Biochemist: The target is phosphoribosyl-AMP cyclohydrolase: MSSNAKWLNKVKWDEHGLVPVIAQEVGTNDVLMFAWMNRDALAKTIETGEAIYWSRSRKKLWHKGEESGHTQKVHEVRLDCDEDVVLLKVEQVGKIACHTGRHSCFFQKFEGGAKDGDWETVEPVLKNPETIYK

The starting binder is a 122-residue nanobody: EVQLVESGGGLVQAGGSLRLFCAASGFSISNYVLAWLRQAPGKRREWVAMIASTGLTYYADSVKDRFTISRDNAKNTVSLQMNSLKPEDTAIYFCAAWTPPILKTIPYEEHWGQGTQVTVSS

The predicted pose of the binder on its target:
Amino acid sequence: MSSNAKWLNKVKWDEHGLVPVIAQEVGTNDVLMFAWMNRDALAKTIETGEAIYWSRSRKKLWHKGEESGHTQKVHEVRLDCDEDVVLLKVEQVGKIACHTGRHSCFFQKFEGGAKDGDWETVEPVLKNPETIYK
Amino acid sequence: EVQLVESGGGLVQAGGSLRLFCAASGFSISNYVLAWLRQAPGKRREWVAMIASTGLTYYADSVKDRFTISRDNAKNTVSLQMNSLKPEDTAIYFCAAWTPPILKTIPYEEHWGQGTQVTVSS
Repeated sequence: MSSNAKWLNKVKWDEHGLVPVIAQEVGTNDVLMFAWMNRDALAKTIETGEAIYWSRSRKKLWHKGEESGHTQKVHEVRLDCDEDVVLLKVEQVGKIACHTGRHSCFFQKFEGGAKDGDWETVEPVLKNPETIYK
Repeated sequence: EVQLVESGGGLVQAGGSLRLFCAASGFSISNYVLAWLRQAPGKRREWVAMIASTGLTYYADSVKDRFTISRDNAKNTVSLQMNSLKPEDTAIYFCAAWTPPILKTIPYEEHWGQGTQVTVSS
């Protein structure tokens, strides 16, 4: 644990001991999702090569895709210039990163101008969420 | 040839204990992450436990504090100690090994065993 503390300490953890994390698909560079990690989550992610996040609502570690099979195999971990955001480069098993059954959790796009614009769904449901967990 | 072979499965009463073993041949487990997964009848395969080359572990919530994954690099084995077994632990248990892609100094490899049956009677 002490040898891991050095590179873990480079990360500027927030007041709750967390860092925001962007998951990006290798090859396509599609941004798949946004999540959080604590120190334990980041250490386990690096050591296993599997994306393990921190669930703020459940206050526990979350192995992405553990129940669905849609895990994320980690190819790279990058730290941003301010050292307070982590980027994961992942291979998305099954190509479904979102619990809605979509490829990306960023499926709502702003369309139109400031006066008349709104959010439009621009990513299809690729797999029915009710069948993902069966 | 490269193989993972599970053993130690069987029939056990609820509340009992069982120890699974997975023997690797044709490669050294030293740089591999090792895992156990399981598949119950009519269900998809689910993750149970992982252990990194450093010994760092992760457990599924359903087995946390009841199961212990261990590795023995000298004997080229990984094991799963299963305590306080429940009927819902009944499944075929699979051993897996992979080199994490983030470790670019070694090629990606992934190996799977054929599985061993664990049956927990109520």

Where do they meet?

Structural biologist: Every structure and binding effect I describe is a computational prediction, not a measurement. Numbering is sequential along each chain, with no antibody scheme. The nanobody's CDR2 loop lies against the target helix bearing Lys44, Glu47 and Thr48, and reaches a strand at Leu61 and His63. CDR3 meets target Thr48, Glu50 and the strand from Lys73 to Val77. CDR1 and the framework also make contact.

Biochemist: What happens with the binder mutations Leu56Lys and Tyr58Asp?

Structural biologist: Leu56 rests against target Lys44 and Glu47. Tyr58 covers target Ile52, Leu61 and His63, and hydrogen-bonds to Glu66 and the His63 backbone. The mutant greatly underperforms the start in silico, with no reliable pose. Putting charges in place of two packing side chains probably disrupts this patch.

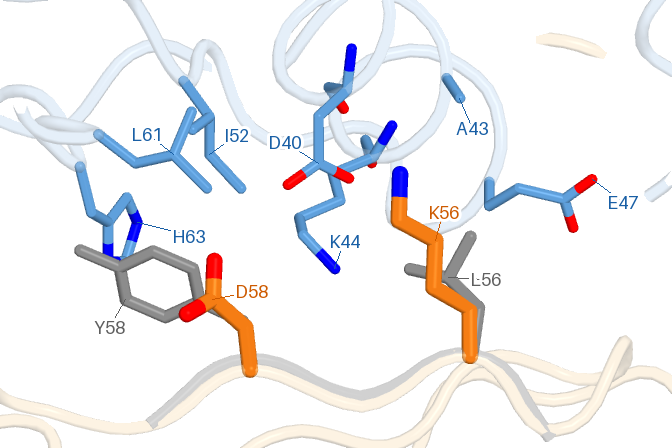
Tyr58Asp and Leu56Lys overlaid on the earlier pose near target Lys44, Glu47 and His63, with old side chains gray, new ones orange and target residues blue. Throughout, dashed lines are the polar contacts of just the one model drawn; the text goes by what most predictions agree on, which may be fewer bonds.

Biochemist: And Leu56Phe, Trp98Arg and Lys104Arg?

Structural biologist: Leu56 lies on the target helix, Trp98 touches target Glu50 and hydrogen-bonds to the Thr48 backbone, and Lys104 pairs with target Glu76. The combination is computed to be strongly unfavorable. No trustworthy complex emerges, though losing the broad tryptophan ring is one plausible cause.

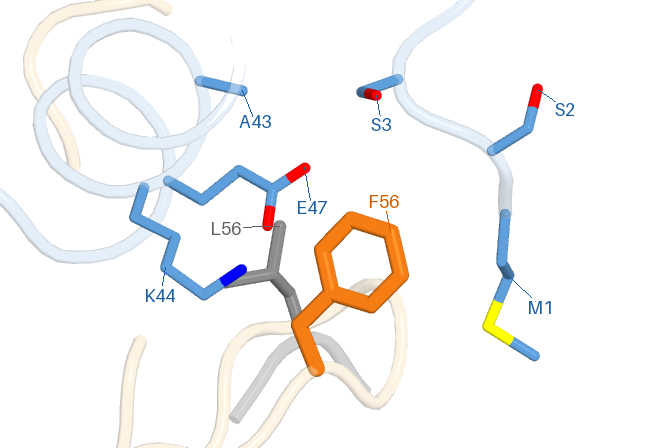
Leu56Phe beside target Ala43, Lys44 and Glu47.

Biochemist: What about Pro100Asp with Tyr108Asp?

Structural biologist: Pro100 sits against target Thr48, and Tyr108 hydrogen-bonds to target Lys73. In silico this mutant underperforms by a wide margin and cannot be placed with confidence. Two new carboxylates may be repelled by target Glu47 and Glu50.

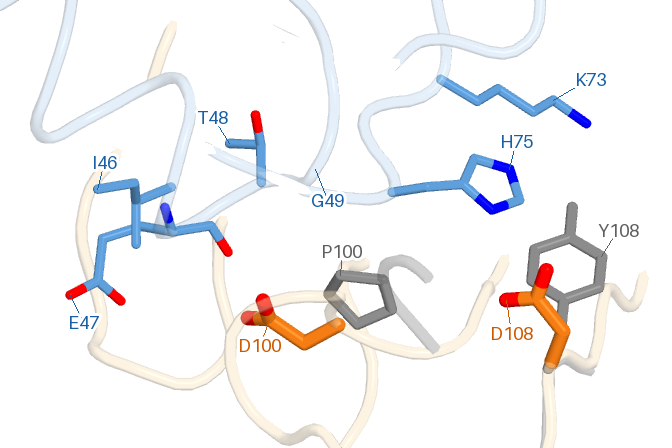
Pro100Asp and Tyr108Asp overlaid on the earlier pose near target Glu47, Thr48 and Lys73.

Biochemist: How do Val33Gly and Tyr108Phe fare?

Structural biologist: Val33, in CDR1, touches target Thr48, while Tyr108 bonds to target Lys73. The pair is computed to be very unfavorable, leaving the pose uncertain. Glycine removes a packing side chain and phenylalanine removes a hydroxyl, and either loss could matter.

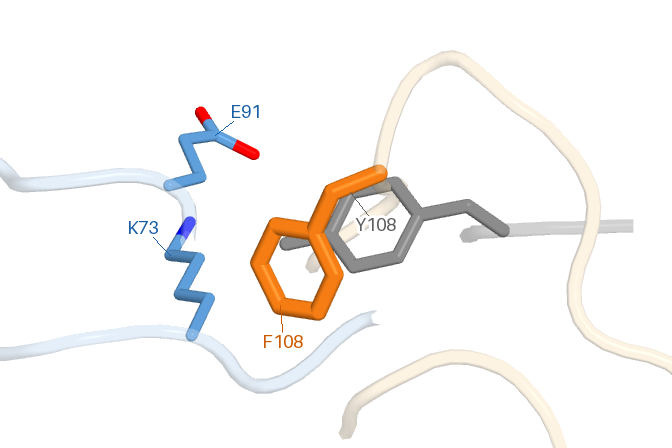
Tyr108Phe overlaid on the earlier pose near target Lys73 and Glu91.

Biochemist: What does Pro101Ala do alone?

Structural biologist: Pro101 leans on target His75. The mutation is computed to be about neutral, so the start remains the running best. Alanine keeps that contact, although binder Lys104 loses its salt bridge to target Glu76. Neither the proline ring nor that bridge seems essential.

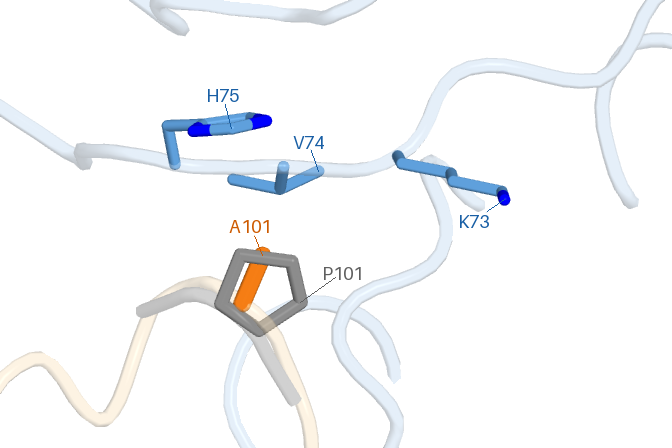
Pro101Ala beside target Lys73, Val74 and His75.

Biochemist: And Tyr58Thr, Pro100Ala and Lys104Val?

Structural biologist: The original residues meet the target's His63 patch, Thr48 and Glu76, respectively. This mutant underperforms heavily in silico, without a dependable pose. Threonine is probably too short to replace the tyrosine, but the other mutations may contribute.

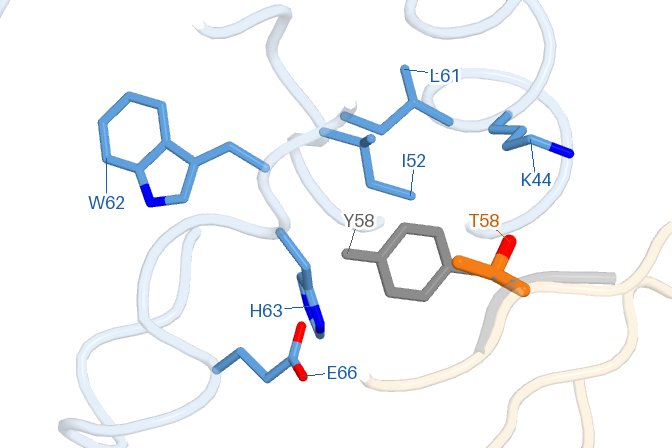
Tyr58Thr overlaid on the earlier pose near target Ile52, Leu61, His63 and Glu66.

Biochemist: What of Ala52Leu with Pro101Gly?

Structural biologist: Ala52 sits against target Glu47, and Pro101 against target His75. Together the mutations are computed to be highly unfavorable, and no clear arrangement results. Leucine may crowd the target helix, while glycine may loosen CDR3 in a way alanine does not.

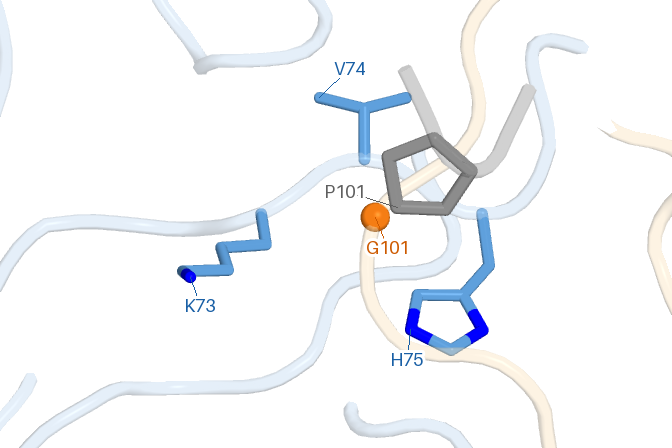
Pro101Gly beside target Lys73, Val74 and His75.

Biochemist: How about Lys104Arg, Ile106Lys and Tyr108Arg?

Structural biologist: Lys104 pairs with target Glu76, Ile106 has no persistent target contact, and Tyr108 bonds to target Lys73. The mutant outperforms the start in silico and becomes the running best. Arg108 forms a salt bridge with target Glu50 and a hydrogen bond to the Gly49 backbone, while lying against Lys73 despite their like charges. Binder Arg104 and Lys106 make no lasting contact.

Elsewhere, binder Tyr58, Pro101 and Ile102 gain packing against target Lys44, Val74 and Ile46, respectively. Hydrogen bonds from Tyr58 to target Glu66 and from Ile102 to target Val74 disappear, as does Asp61's packing against target Lys60. The new salt bridge is an attractive explanation, but no mutant isolates it.

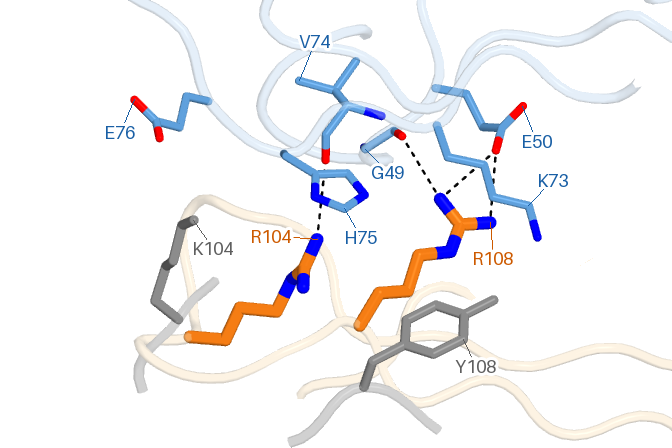
Tyr108Arg and Lys104Arg with target Gly49, Glu50, Lys73 and Glu76.

Biochemist: On that background, what do Ala52Tyr, Tyr58Ile and Arg108Ser do?

Structural biologist: Ala52 touches target Glu47, Tyr58 covers the target's His63 patch, and Arg108 pairs with target Glu50. In silico the mutant severely underperforms the running best, and its placement is unresolved. It adds bulk where space looks tight and shortens two well-connected side chains, so several causes are possible.

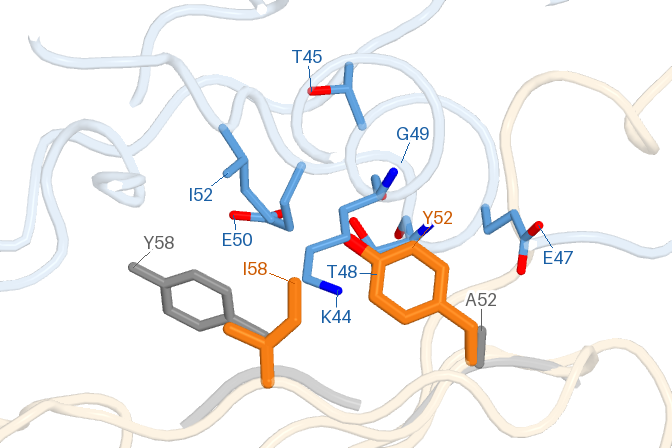
Tyr58Ile and Ala52Tyr overlaid on the earlier pose near target Lys44, Glu47 and Ile52.

Biochemist: And Thr54Ser with Pro101His?

Structural biologist: Thr54 touches and hydrogen-bonds to target Glu47, and Pro101 now rests on target Gly49 and Val74. This pair is computed to be favorable, and both mutations join the running best. Ser54 keeps the hydrogen bond, while His101 only grazes target Val74 and His75. Binder Trp47 gains a backbone hydrogen bond with target Glu66, Tyr58 regains its bond to that glutamate, and Asp61 again lies against target Lys60. The interface may settle better overall, though I cannot credit either mutation alone.

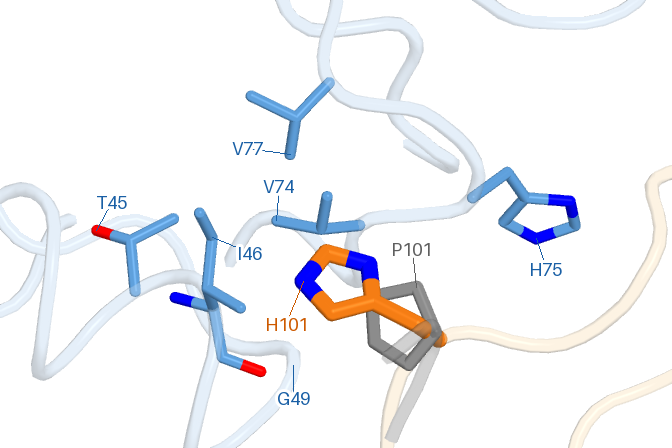
Pro101His near target Gly49, Val74 and His75.

Biochemist: What happens with Ser54Tyr, Arg104Asn and Glu110Tyr?

Structural biologist: Ser54 bonds to target Glu47, Arg104 has no regular partner, and Glu110 forms a salt bridge with target Lys73. The set is computed to be sharply unfavorable, with no credible pose. A large ring may not fit at position 54, and losing Glu110 could leave target Lys73 uncompensated beside binder Arg108.

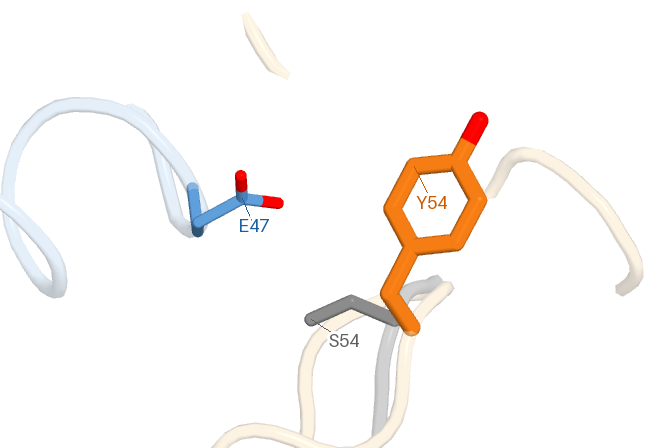
Ser54Tyr beside target Glu47.

Biochemist: And Val33Ile, Arg104Gln and Arg108Lys?

Structural biologist: Val33 touches target Thr48, Arg104 has no stable contact, and Arg108 engages target Gly49, Glu50 and Lys73. The mutant greatly underperforms in silico and has no reliable placement. Lysine keeps the charge but lacks arginine's broad hydrogen-bonding group, and isoleucine may crowd target Thr48. Losing the charge at position 104 could also matter.

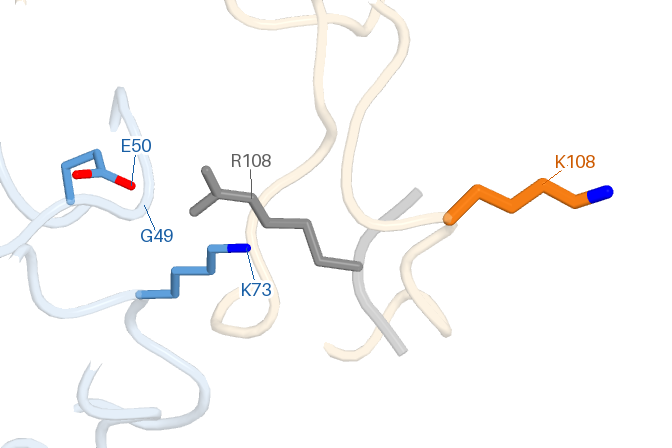
Arg108Lys overlaid on the earlier pose near target Gly49, Glu50 and Lys73.

Biochemist: What about Leu56Arg with Tyr58Arg?

Structural biologist: Leu56 lies against target Ala43, Lys44 and Glu47, while Tyr58 spans target Ile52, Leu61, His63 and Glu66. These mutations are computed to be very unfavorable, and the pose is uncertain. Arginines probably replace that packing poorly and may be repelled by target Lys44.

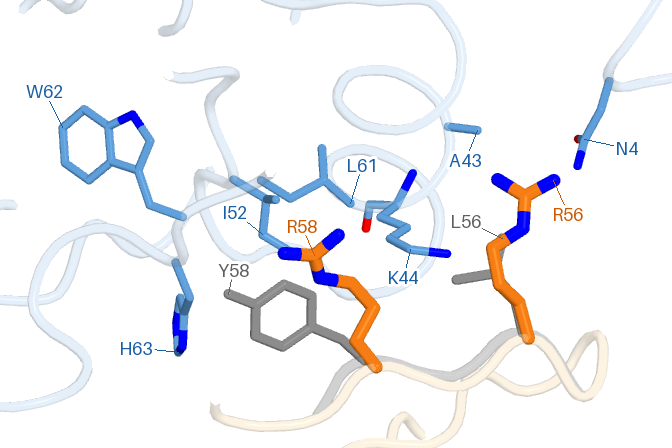
Tyr58Arg and Leu56Arg overlaid on the earlier pose near target Lys44, Ile52, Leu61 and His63.

Biochemist: How do Tyr58Thr and Pro100Ser fare?

Structural biologist: Tyr58 packs and hydrogen-bonds around target His63, and Pro100 meets target Thr48. In silico the mutant underperforms by a large margin. Thr58 merely brushes target Lys44 and Ile52, and Ser100 skims target Ile46, Glu47 and Gly49. Binder Ile102 gains contact with target Val74, apparently too little to offset the lost packing and hydrogen bonds.

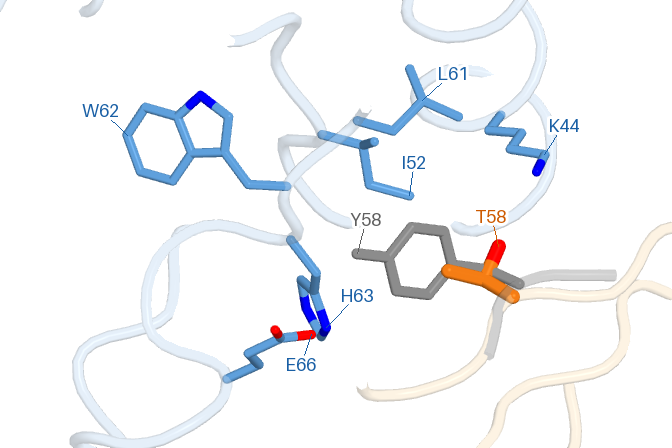
Tyr58Thr with target Lys44, Ile52, Leu61 and His63.

Biochemist: And Trp98Arg with His101Pro?

Structural biologist: Trp98 bonds to the target's Thr48 backbone and rests on Glu50, while His101 lightly touches target Val74 and His75. The pair is computed to be strongly unfavorable, yielding no convincing complex. Proline is tolerated at 101 in earlier designs, and both mutants carrying Trp98Arg fare poorly, so I suspect the lost tryptophan.

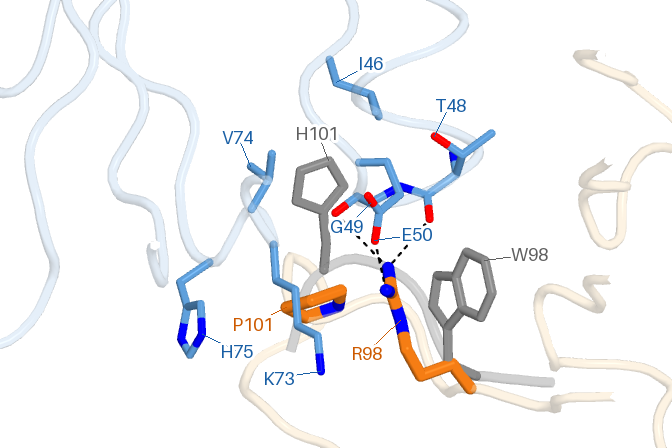
Trp98Arg and His101Pro near target Thr48, Glu50, Val74 and His75.

Biochemist: What do Val33Ala and Met50Leu do?

Structural biologist: Val33 contacts target Thr48, and binder Met50 lies against target Glu50 and His63. This mutant underperforms heavily in silico. Ala33 hardly reaches target Glu47 and Thr48, and Leu50 rests on target Thr48 instead of methionine's partners. Alanine may be too small, and branched leucine may lack methionine's reach.

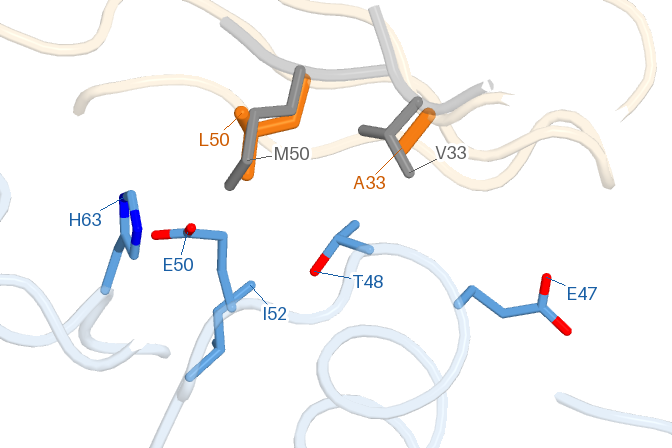
Met50Leu and Val33Ala near target Glu47, Thr48, Glu50 and His63.

Biochemist: And Thr105Gly?

Structural biologist: Thr105, in CDR3, has no persistent target contact. The mutant outperforms the running best in silico and replaces it. Gly105 has no steady partner either. Binder Glu46 comes near the like-charged target Glu67, and Arg108 loses its hydrogen bond to target Gly49. These contacts do not explain the gain, though glycine might ease the loop's backbone geometry.

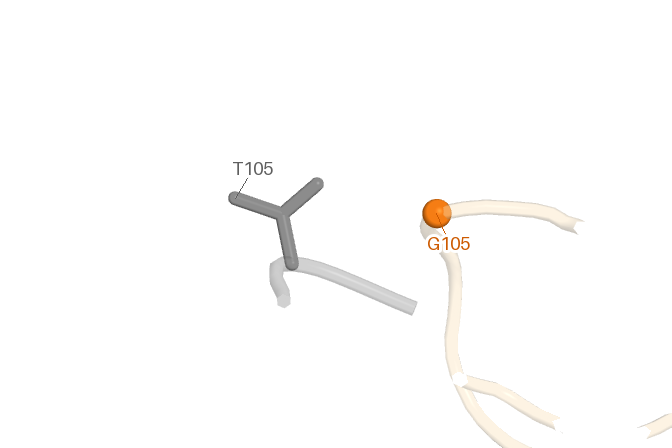
Thr105Gly with the old binder overlaid on the new pose and no target residue close enough to draw.

Biochemist: Which design is best overall?

Structural biologist: The one carrying Thr54Ser, Pro101His, Lys104Arg, Thr105Gly, Ile106Lys and Tyr108Arg. It far outperforms the start in silico, with a confidently predicted interface.

Its sequence is: EVQLVESGGGLVQAGGSLRLFCAASGFSISNYVLAWLRQAPGKRREWVAMIASSGLTYYADSVKDRFTISRDNAKNTVSLQMNSLKPEDTAIYFCAAWTPHILRGKPREEHWGQGTQVTVSS

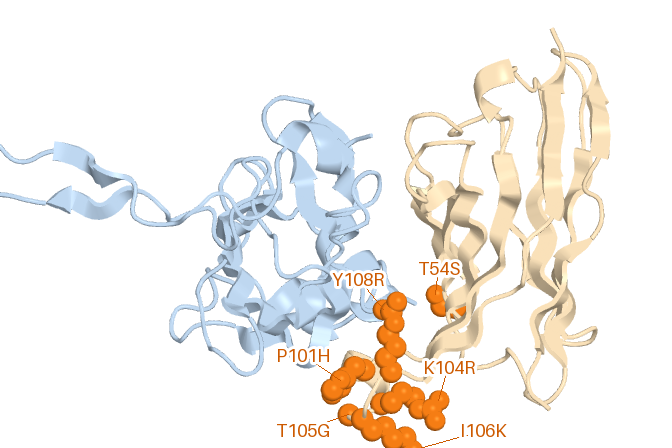
The whole final complex, with the target pale blue, the binder pale orange and side chains that differ from the start as orange spheres.

Biochemist: So what does this target want from a binder?

Structural biologist: The predictions favor an aromatic core. Binder Tyr58 covers target Ile52, Leu61 and His63 and bonds to Glu66. Binder Trp47 and Met50 lie against target Glu50 and His63, and Trp98 bonds to the target's Thr48 backbone.

Along the target helix, they favor close nonpolar packing from binder Val33, Ala52, Leu56 and Pro100, plus a small hydroxyl side chain at 54 for target Glu47. In CDR3, they favor Ile102 against the target strand, Arg108 paired with target Glu50, and Glu110 paired with target Lys73. Binder position 101 accepts proline, alanine or histidine, and glycine is preferred to threonine at 105.

They disfavor designs that replace Tyr58 or Trp98, put charges at 56 and 58, add bulk at 52 or 54, or place acids at 100 and 108. Those warnings come from combined mutations, so each is less certain for a single position.